The target is a YlxR domain-containing protein from Bacillota, or possibly one domain of it: MENKSGQGKEKRIPERQCLGCNRHRPKREMLRVVRGPDGSISLDFTGKKSGRGAYVCPERKCLQKARKSRRIENNLGCSIPEQVYDEMESELQAYEDRGTGNERAE

The starting binder is a nanobody (VHH): QVQLQESGGGLVQPGGSLRLSCTASESIDSLIIMGWYRQISGKERELVARIFLLSGSEDYSDSVKGRFTITRDNTKNTVYLQMNSLKRGDTAVYYCNARSFGRYGLEDIWGQGTQVTVSS

Folding the sequences together gives this model.
């Protein structure tokens, strides 16, 4: 069969599964959690950090679900200390609060 | 930075309909999500409906499923919320929201809100 139609090689934006809600979305719509070359774990808002990435929807709820299920650790092949999760969730919480009309950003 | 202009709120009887509009000051092609939140008096702000702008995926809160529909018109940089079968419990200030990735985090942009009042 000459597979020239319906090929996944056409210009489509790569999709990733959210490790929180299991929905598949274009990776440009998703938040990346990166394991860097030095083993550090952090959020990557631009997609430009070096390392292996795991993906969640860009909201704190999906990060929390992925944390509870340990799917980020399984995907990245490492342990993630609770403090690192706390820091990532706090980072997302602060940005989500910023848009509520409060003068003080959180 | 993108600014959001909401319109379409007002007073309506139970069972009635309204359509909210939210127009962005610039092209919405760079945004990830647009949607609507509401704040019912005495309660925390809650998601009503949102649309992911690349995929077209839509999410609705349980309280509005089947009654509200979010749509978009990229040529007008606008999202709409069609609200049907309105109930007194839908009375709230409705806020348009847009989300994008910034250099250092998620960026949210909010409209100023439009009042929807469902009363006989």
């Amino acid at each position: 069969m000459e597979n020239k139609s319906g090929q996944g090689k056409e210009k489509r934006i790569p999709e990733r599964q959210c490790l929180g809600c299991n929905r598949h979305r274009p990776k440009r719509e998703m938040l990346r959690v990166v394991r860097g070359p030095d083993g550090s774990i952090s959020l990557d808002f631009t997609g430009k950090k070096s390392g292996r990435g795991a993906y969640v929807c860009p909201e704190r709820k999906c990060l929390q679900k992925a944390r509870k299920s340990r799917r980020i650790e399984n995907n990245l092949g490492c342990s993630i200390p609770e403090q690192v999760y706390d820091e990532m969730e706090s980072e997302l919480q602060a940005y989500e609060d910023r848009g509520t009309g409060n003068e003080r950003a959180e | 930075q993108v600014q959001l202009q909401e319109s379409g709120g007002g007073l309506v009887q139970p069972g009635g309909s309204l359509r909210l509009s939210c127009t962005a000051s610039e092209s919405i092609d760079s945004l990830i999500i647009m949607g609507w939140y509401r704040q019912i008096s005495g309660k925390e702000r809650e998601l009503v409906a949102r649309i992911f702008l690349l995929s077209g995926s839509e999410d609705y809160s349980d309280s509005v499923k089947g009654r509200f529909t979010i749509t978009r018109d990229n040529t007008k940089n606008t999202v709409y919320l069609q609200m049907n079968s309105l109930k007194r419990g839908d009375t709230a200030v409705y806020y348009c929201n847009a989300r994008s990735f910034g250099r250092y985090g998620l960026e949210d942009i909010w409209g100023q809100g439009t009042q929807v009042t469902v009363s006989s």

The site on the target takes in basic strand residues Arg23 and Arg25, helical Glu29, Tyr95 and Glu96, and loop residues including Phe45, Pro58 and Gly99 to Asn102. All structures and outcomes here come from computation, not from experiment. Numbering runs sequentially along each chain, with no antibody scheme. Substitutions are always in the binder, and each round is compared with the parent sequence, the best design so far.

In round 1, what follows from F101T and L106E in CDR3? Phe101 rests against the target's Glu29, Met30, Leu31 and Pro58, and Leu106 against its Phe45, Pro58 and Leu92.

Result: The variant ranks far worse, with no reliable docking. A small polar group and a charge probably suit this largely hydrophobic patch poorly, though their effects cannot be separated.

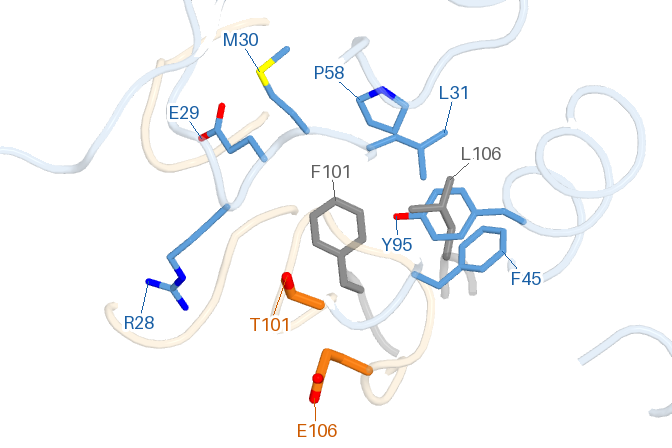
F101T and L106E near target Met30, Phe45 and Pro58, with old side chains gray, new ones orange and target residues blue. Here and below, any dashes link polar atoms that lie close in one sampled model; the discussion ignores those that don't recur across predictions.

Round 2 tries F52V in CDR2, where Phe52 lies against the target's Arg25 and Glu29. Can valine stand in?

Result: The substitution is predicted to be severely damaging, and the binder cannot be placed with confidence. Valine is probably too small to cover these long side chains as a flat ring does.

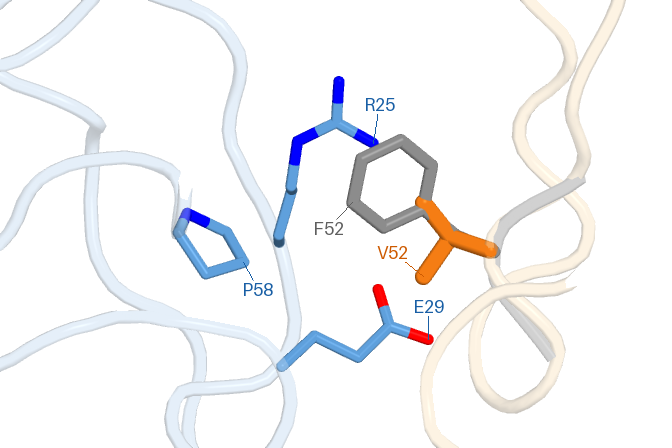
F52V laid onto the parent's pose, beside target Arg25, Glu29 and Pro58.

Round 3 pairs F52L, at the same spot, with G102E in CDR3, where glycine grazes the target's Phe45 and Thr46. How does the pair fare?

Result: It scores far below the parent sequence and gives no trustworthy pose. Losing the ring may again matter, but the new glutamate could also be responsible.

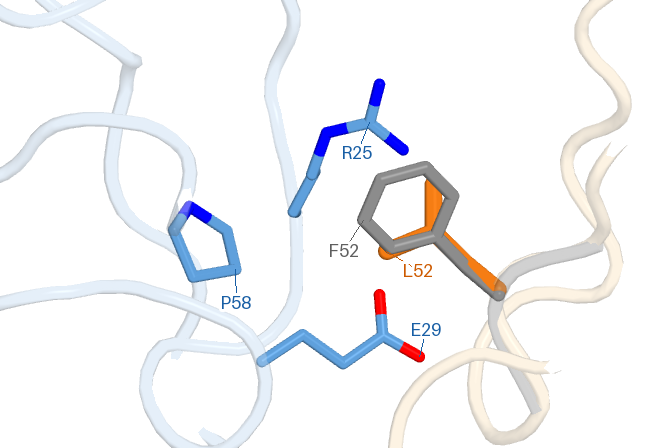
F52L laid onto the parent's pose, near target Arg25, Glu29 and Pro58.

What of G105P and L106Y in round 4? Gly105 brushes the target's Phe45 and Tyr95, while Leu106 sits on its hydrophobic patch.

Result: The pair comes out far behind in the prediction, without a dependable binding mode. Proline may distort CDR3, or tyrosine may crowd the space that leucine fills.

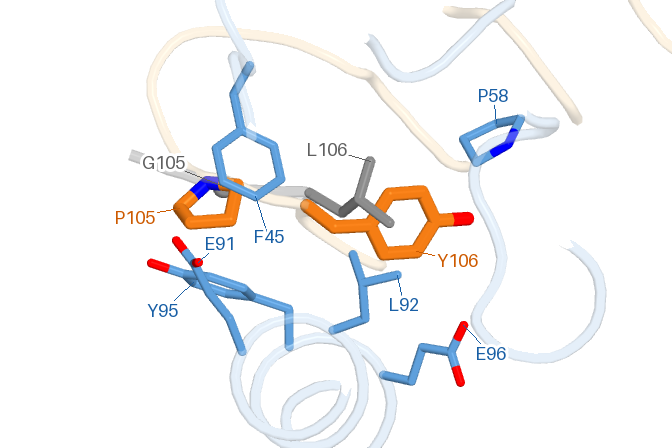
G105P and L106Y laid onto the parent's pose, near target Phe45, Pro58, Leu92 and Tyr95.

Round 5 combines F52W, over the target's Arg25 and Glu29, with R103K in CDR3, which only skims its Thr46. What happens?

Result: The variant ranks better and becomes the parent sequence. Trp52 keeps both contacts and extends to the target's Cys57 and Pro58, while Lys103 stays peripheral. The binder's Phe101 gains target Phe45, and its Ser57 loses a hydrogen bond to target Arg25. The broader ring is the likelier cause, though it is not tested alone.

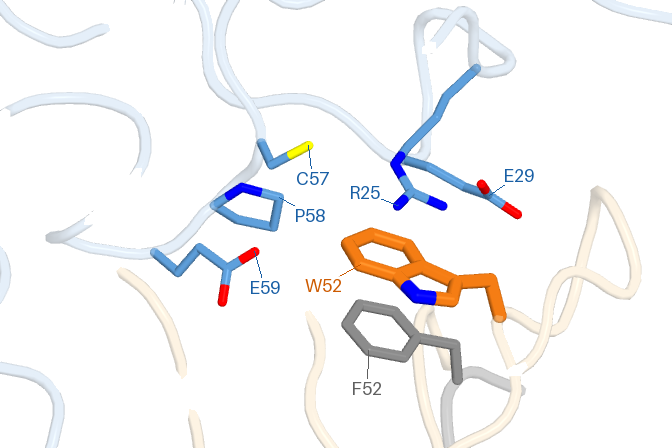
F52W among target Arg25, Glu29, Cys57 and Pro58.

Round 6 makes L54Y in CDR2. Leu54 touches the target's Ile13, Pro26, Arg28 and Glu29, with a backbone hydrogen bond to Glu29. Does a ring matter here?

Result: It is predicted to be tolerated, with no real gain, so leucine stays. Tyrosine makes the same contacts, suggesting that either side chain covers this surface adequately.

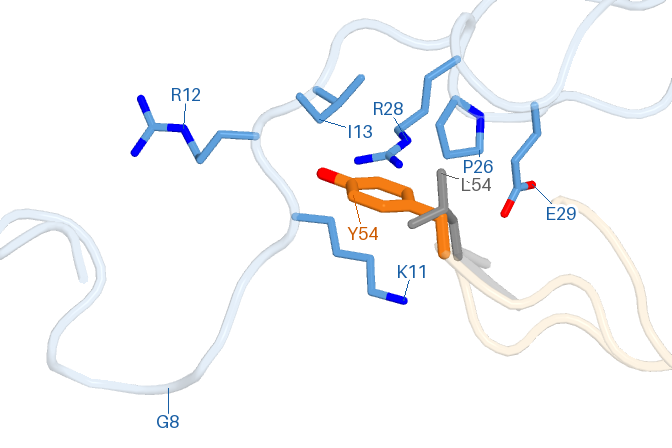
L54Y beside target Ile13, Pro26, Arg28 and Glu29.

In round 7, CDR3's Asp108 has only marginal contact with the target's Glu96 and Arg98. What does D108V do?

Result: It comes out ahead in the prediction and is carried forward. Val108 nestles against the target's Glu96 and Gly99 and forms a backbone-to-backbone hydrogen bond with its Thr100. The pose shifts, and the binder's Leu106 leaves target Pro58 and Leu92. A compact, uncharged side chain plausibly lets the two backbones approach.

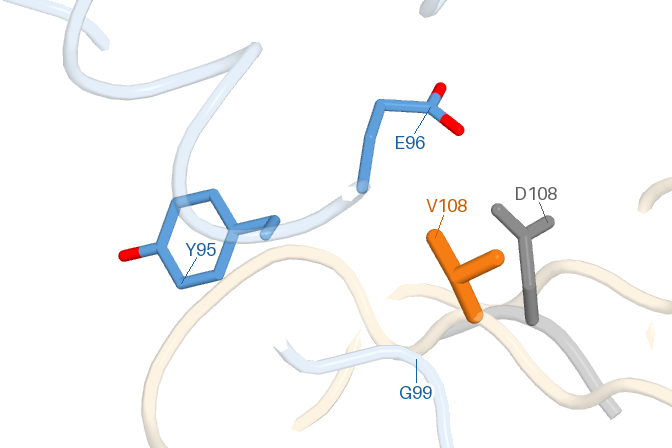
D108V next to target Tyr95, Glu96 and Gly99.

Round 8 repeats L54Y on the new parent sequence, where Leu54 has the same partners as before. Does the shifted pose alter the answer?

Result: The two rank about level, and leucine remains. Tyr54 adds a hydrogen bond to the backbone of target Ile13, which may merely replace one with water.

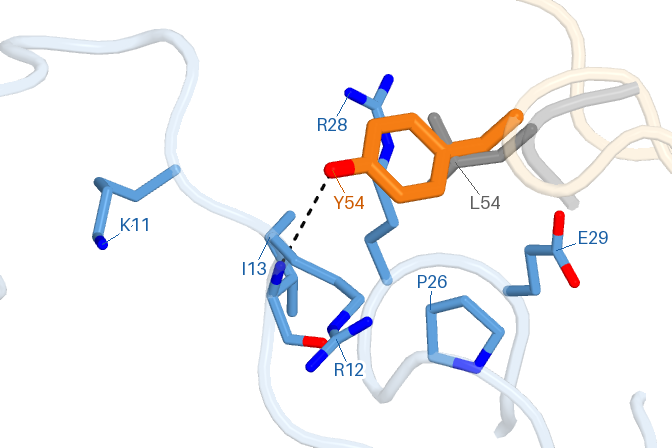
L54Y with target Ile13, Pro26, Arg28 and Glu29.

Round 9 brings L53D in CDR2 and I109T in CDR3. The old residues lightly touch the target's Glu29 and Thr100, respectively. What is the effect?

Result: The pair is predicted to be harmful and is dropped. Thr109 gains a hydrogen bond to target Thr100, while Asp53 remains marginal. An acid near target Glu29 may be unfavorable, or either lost hydrophobic side chain may have supported its loop.

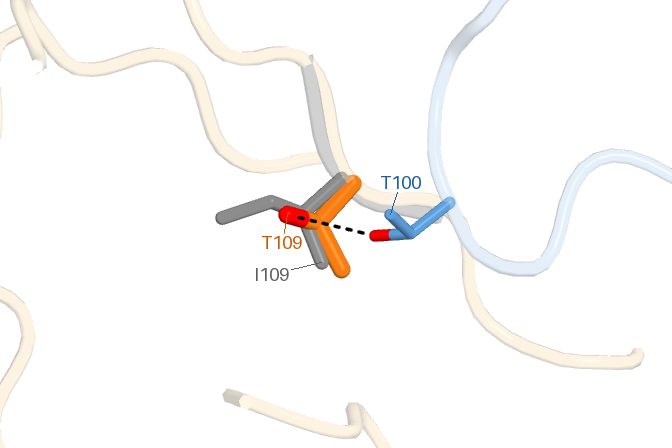
I109T beside target Thr100.

How do R50E and F101Y fare in round 10? CDR2's Arg50 forms a salt bridge with the target's Glu59 but lies near its like-charged Arg25. Phe101 now contacts target Glu29, Met30, Phe45 and Pro58.

Result: The variant scores below the parent sequence. Glu50 turns the salt bridge into a like-charge pairing. Tyr101 hydrogen-bonds to the backbone of target Met30 and Leu31 but loses Glu29 and Pro58. Either loss could outweigh the new contacts, which include binder Trp52 against target Glu59.

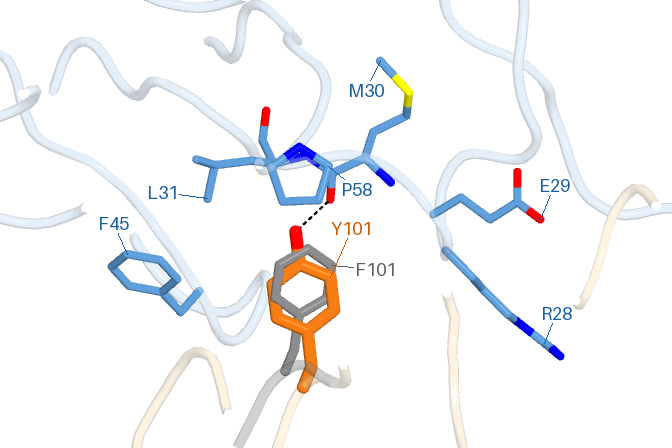
F101Y among target Glu29, Met30, Leu31, Phe45 and Pro58.

Round 11 joins L54F with S55G. Leu54 spans the target's Ile13, Pro26, Arg28 and Glu29, while Ser55 touches Pro26 and bonds to Glu29 through side chain and backbone. What follows?

Result: The pair is predicted to be harmless but no improvement, and is not kept. Phe54 loses target Ile13, and Gly55 retains only its backbone bond. The binder's Ser57 regains target Arg25 and its Tyr95 meets target Asn102, perhaps balancing the losses.

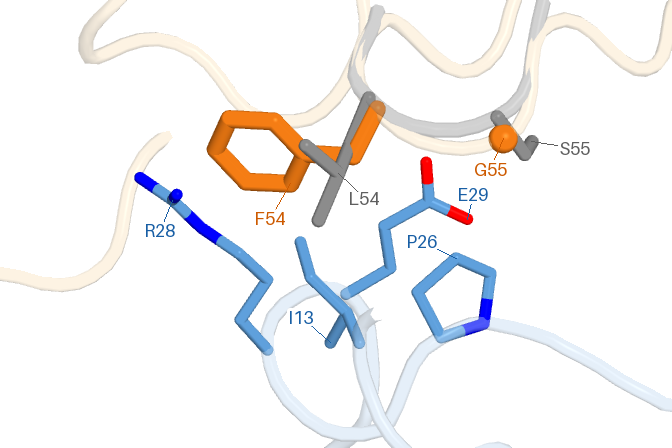
L54F and S55G near target Ile13, Pro26, Arg28 and Glu29.

Round 12 tries V108K. Val108 sits against the target's Glu96 and Gly99, with its backbone bonded to Thr100. How does a positive charge do here?

Result: It ranks far worse. Lys108 keeps the backbone bond and touches target Glu96, but forms no salt bridge, and both it and the binder's Trp110 lose target Gly99. The position seems to need a compact fit more than an opposite charge.

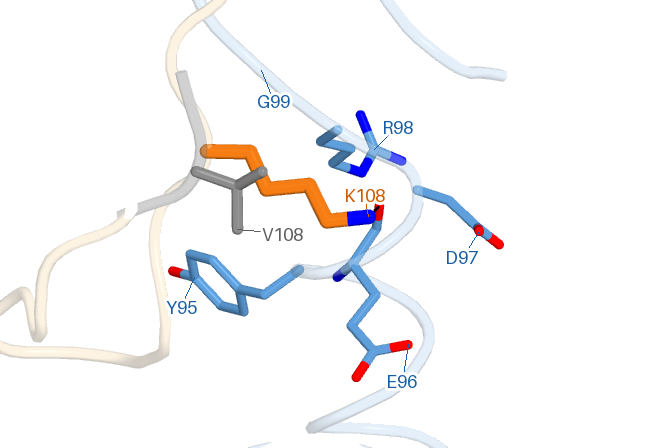
V108K beside target Tyr95, Glu96 and Gly99.

In round 13, what comes of I33M in CDR1, where isoleucine just reaches the target's Pro58?

Result: Methionine comes out behind in the prediction. It has no stable contact with the target, but so small a loss does not readily explain the outcome.

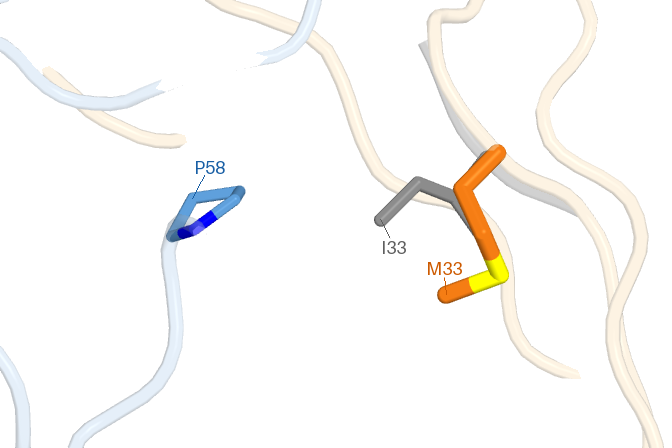
I33M near target Pro58.

Round 14 makes W52Y and L54E. Trp52 covers the target's Arg25, Glu29, Cys57 and Pro58, and Leu54 the surface from Ile13 to Glu29. How do they fare together?

Result: They are predicted to be very damaging. Tyr52 loses target Cys57 and Pro58. Glu54 forms a salt bridge with target Arg28, but gives up leucine's contacts and sits near the like-charged Glu29, which the binder's Phe101 also loses. New contacts from binder Ile33, Ser57 and Glu58 apparently cannot offset the reduced coverage and repulsion.

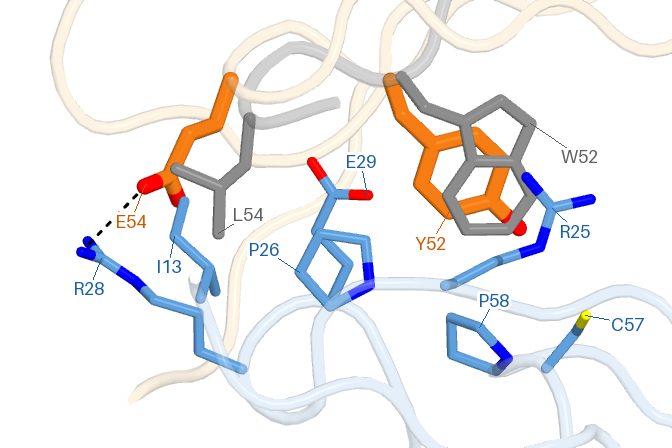
W52Y and L54E among target Arg25, Arg28, Glu29, Cys57 and Pro58.

What do S55G and Y104G do in round 15? Ser55 contacts the target's Pro26 and Glu29, and CDR3's Tyr104 makes a backbone hydrogen bond to its Tyr95.

Result: The variant scores above the parent sequence and replaces it. Both glycines keep their backbone bonds, and the binder's Ser57 recovers its bond to target Arg25. Glycine may let the loops settle more comfortably, but neither substitution is tested alone.

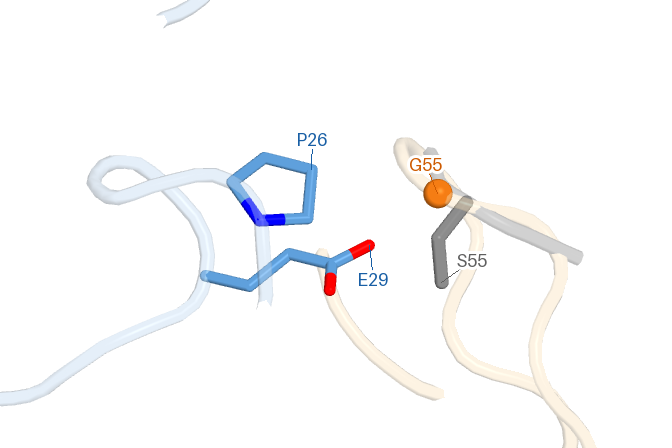
S55G beside target Pro26 and Glu29.

Round 16 combines R99G and F101Q in CDR3. Arg99 forms a salt bridge with the target's Glu96, and Phe101 lies among its Glu29, Met30, Phe45 and Pro58. What is the outcome?

Result: The pair ranks far worse, and no credible complex emerges. Removing a charge pair and an aromatic anchor together probably leaves CDR3 with too little grip.

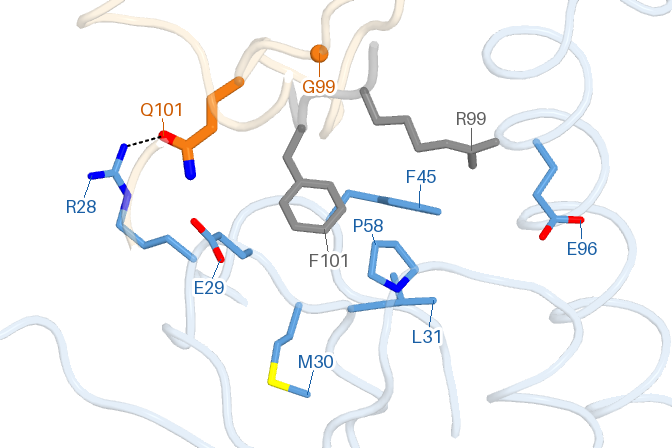
R99G and F101Q near target Met30, Phe45, Pro58 and Glu96.

Round 17 tries D29S in CDR1, which has no lasting target contact, and K103R, at the fringe of the target's Thr46. Does the ranking move?

Result: It is essentially unchanged, so the parent sequence stands. Both positions remain peripheral, which probably explains this, although the binder's Gln112 gains a bond to the backbone of target Gly101.

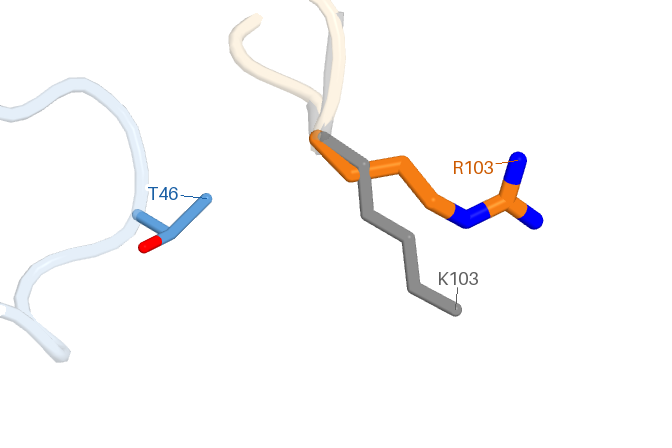
K103R near target Thr46.

The best design is that of round 15, carrying F52W, S55G, R103K, Y104G and D108V. It ranks far better than the start, with a confidently predicted interface: QVQLQESGGGLVQPGGSLRLSCTASESIDSLIIMGWYRQISGKERELVARIWLLGGSEDYSDSVKGRFTITRDNTKNTVYLQMNSLKRGDTAVYYCNARSFGKGGLEVIWGQGTQVTVSS

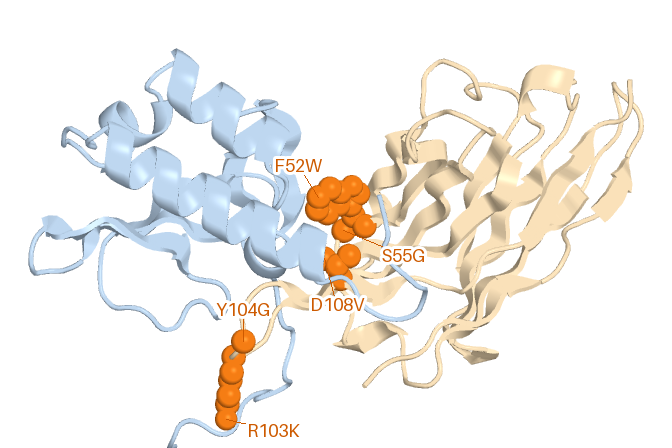
The final complex, with the target pale blue, the binder pale orange and side chains that differ from the start as orange spheres.

Against this target, the predictions favor two aromatic anchors: Trp52, across the target's Arg25, Glu29, Cys57 and Pro58, and Phe101, against its Met30, Phe45 and Pro58. They favor a compact, uncharged Val108 where the binder's backbone pairs with target Thr100, and leucine at 106 beside target Phe45. Position 54 accepts leucine or an aromatic ring, and glycine serves at 55 and 104, where the backbone does the bonding. The best design also keeps its salt bridges, from Arg50 to target Glu59, Asp59 to target Arg23 and Arg25, and Arg99 to target Glu96.

The predictions disfavor a small side chain at 52, lysine at 108 and methionine at 33. Polar replacements at 101 and acids at 50, 53, 54 or 106 also appear unwise, though these are seen only in pairs. Throughout, an extra hydrogen bond or salt bridge seems a poor trade for close hydrophobic contact.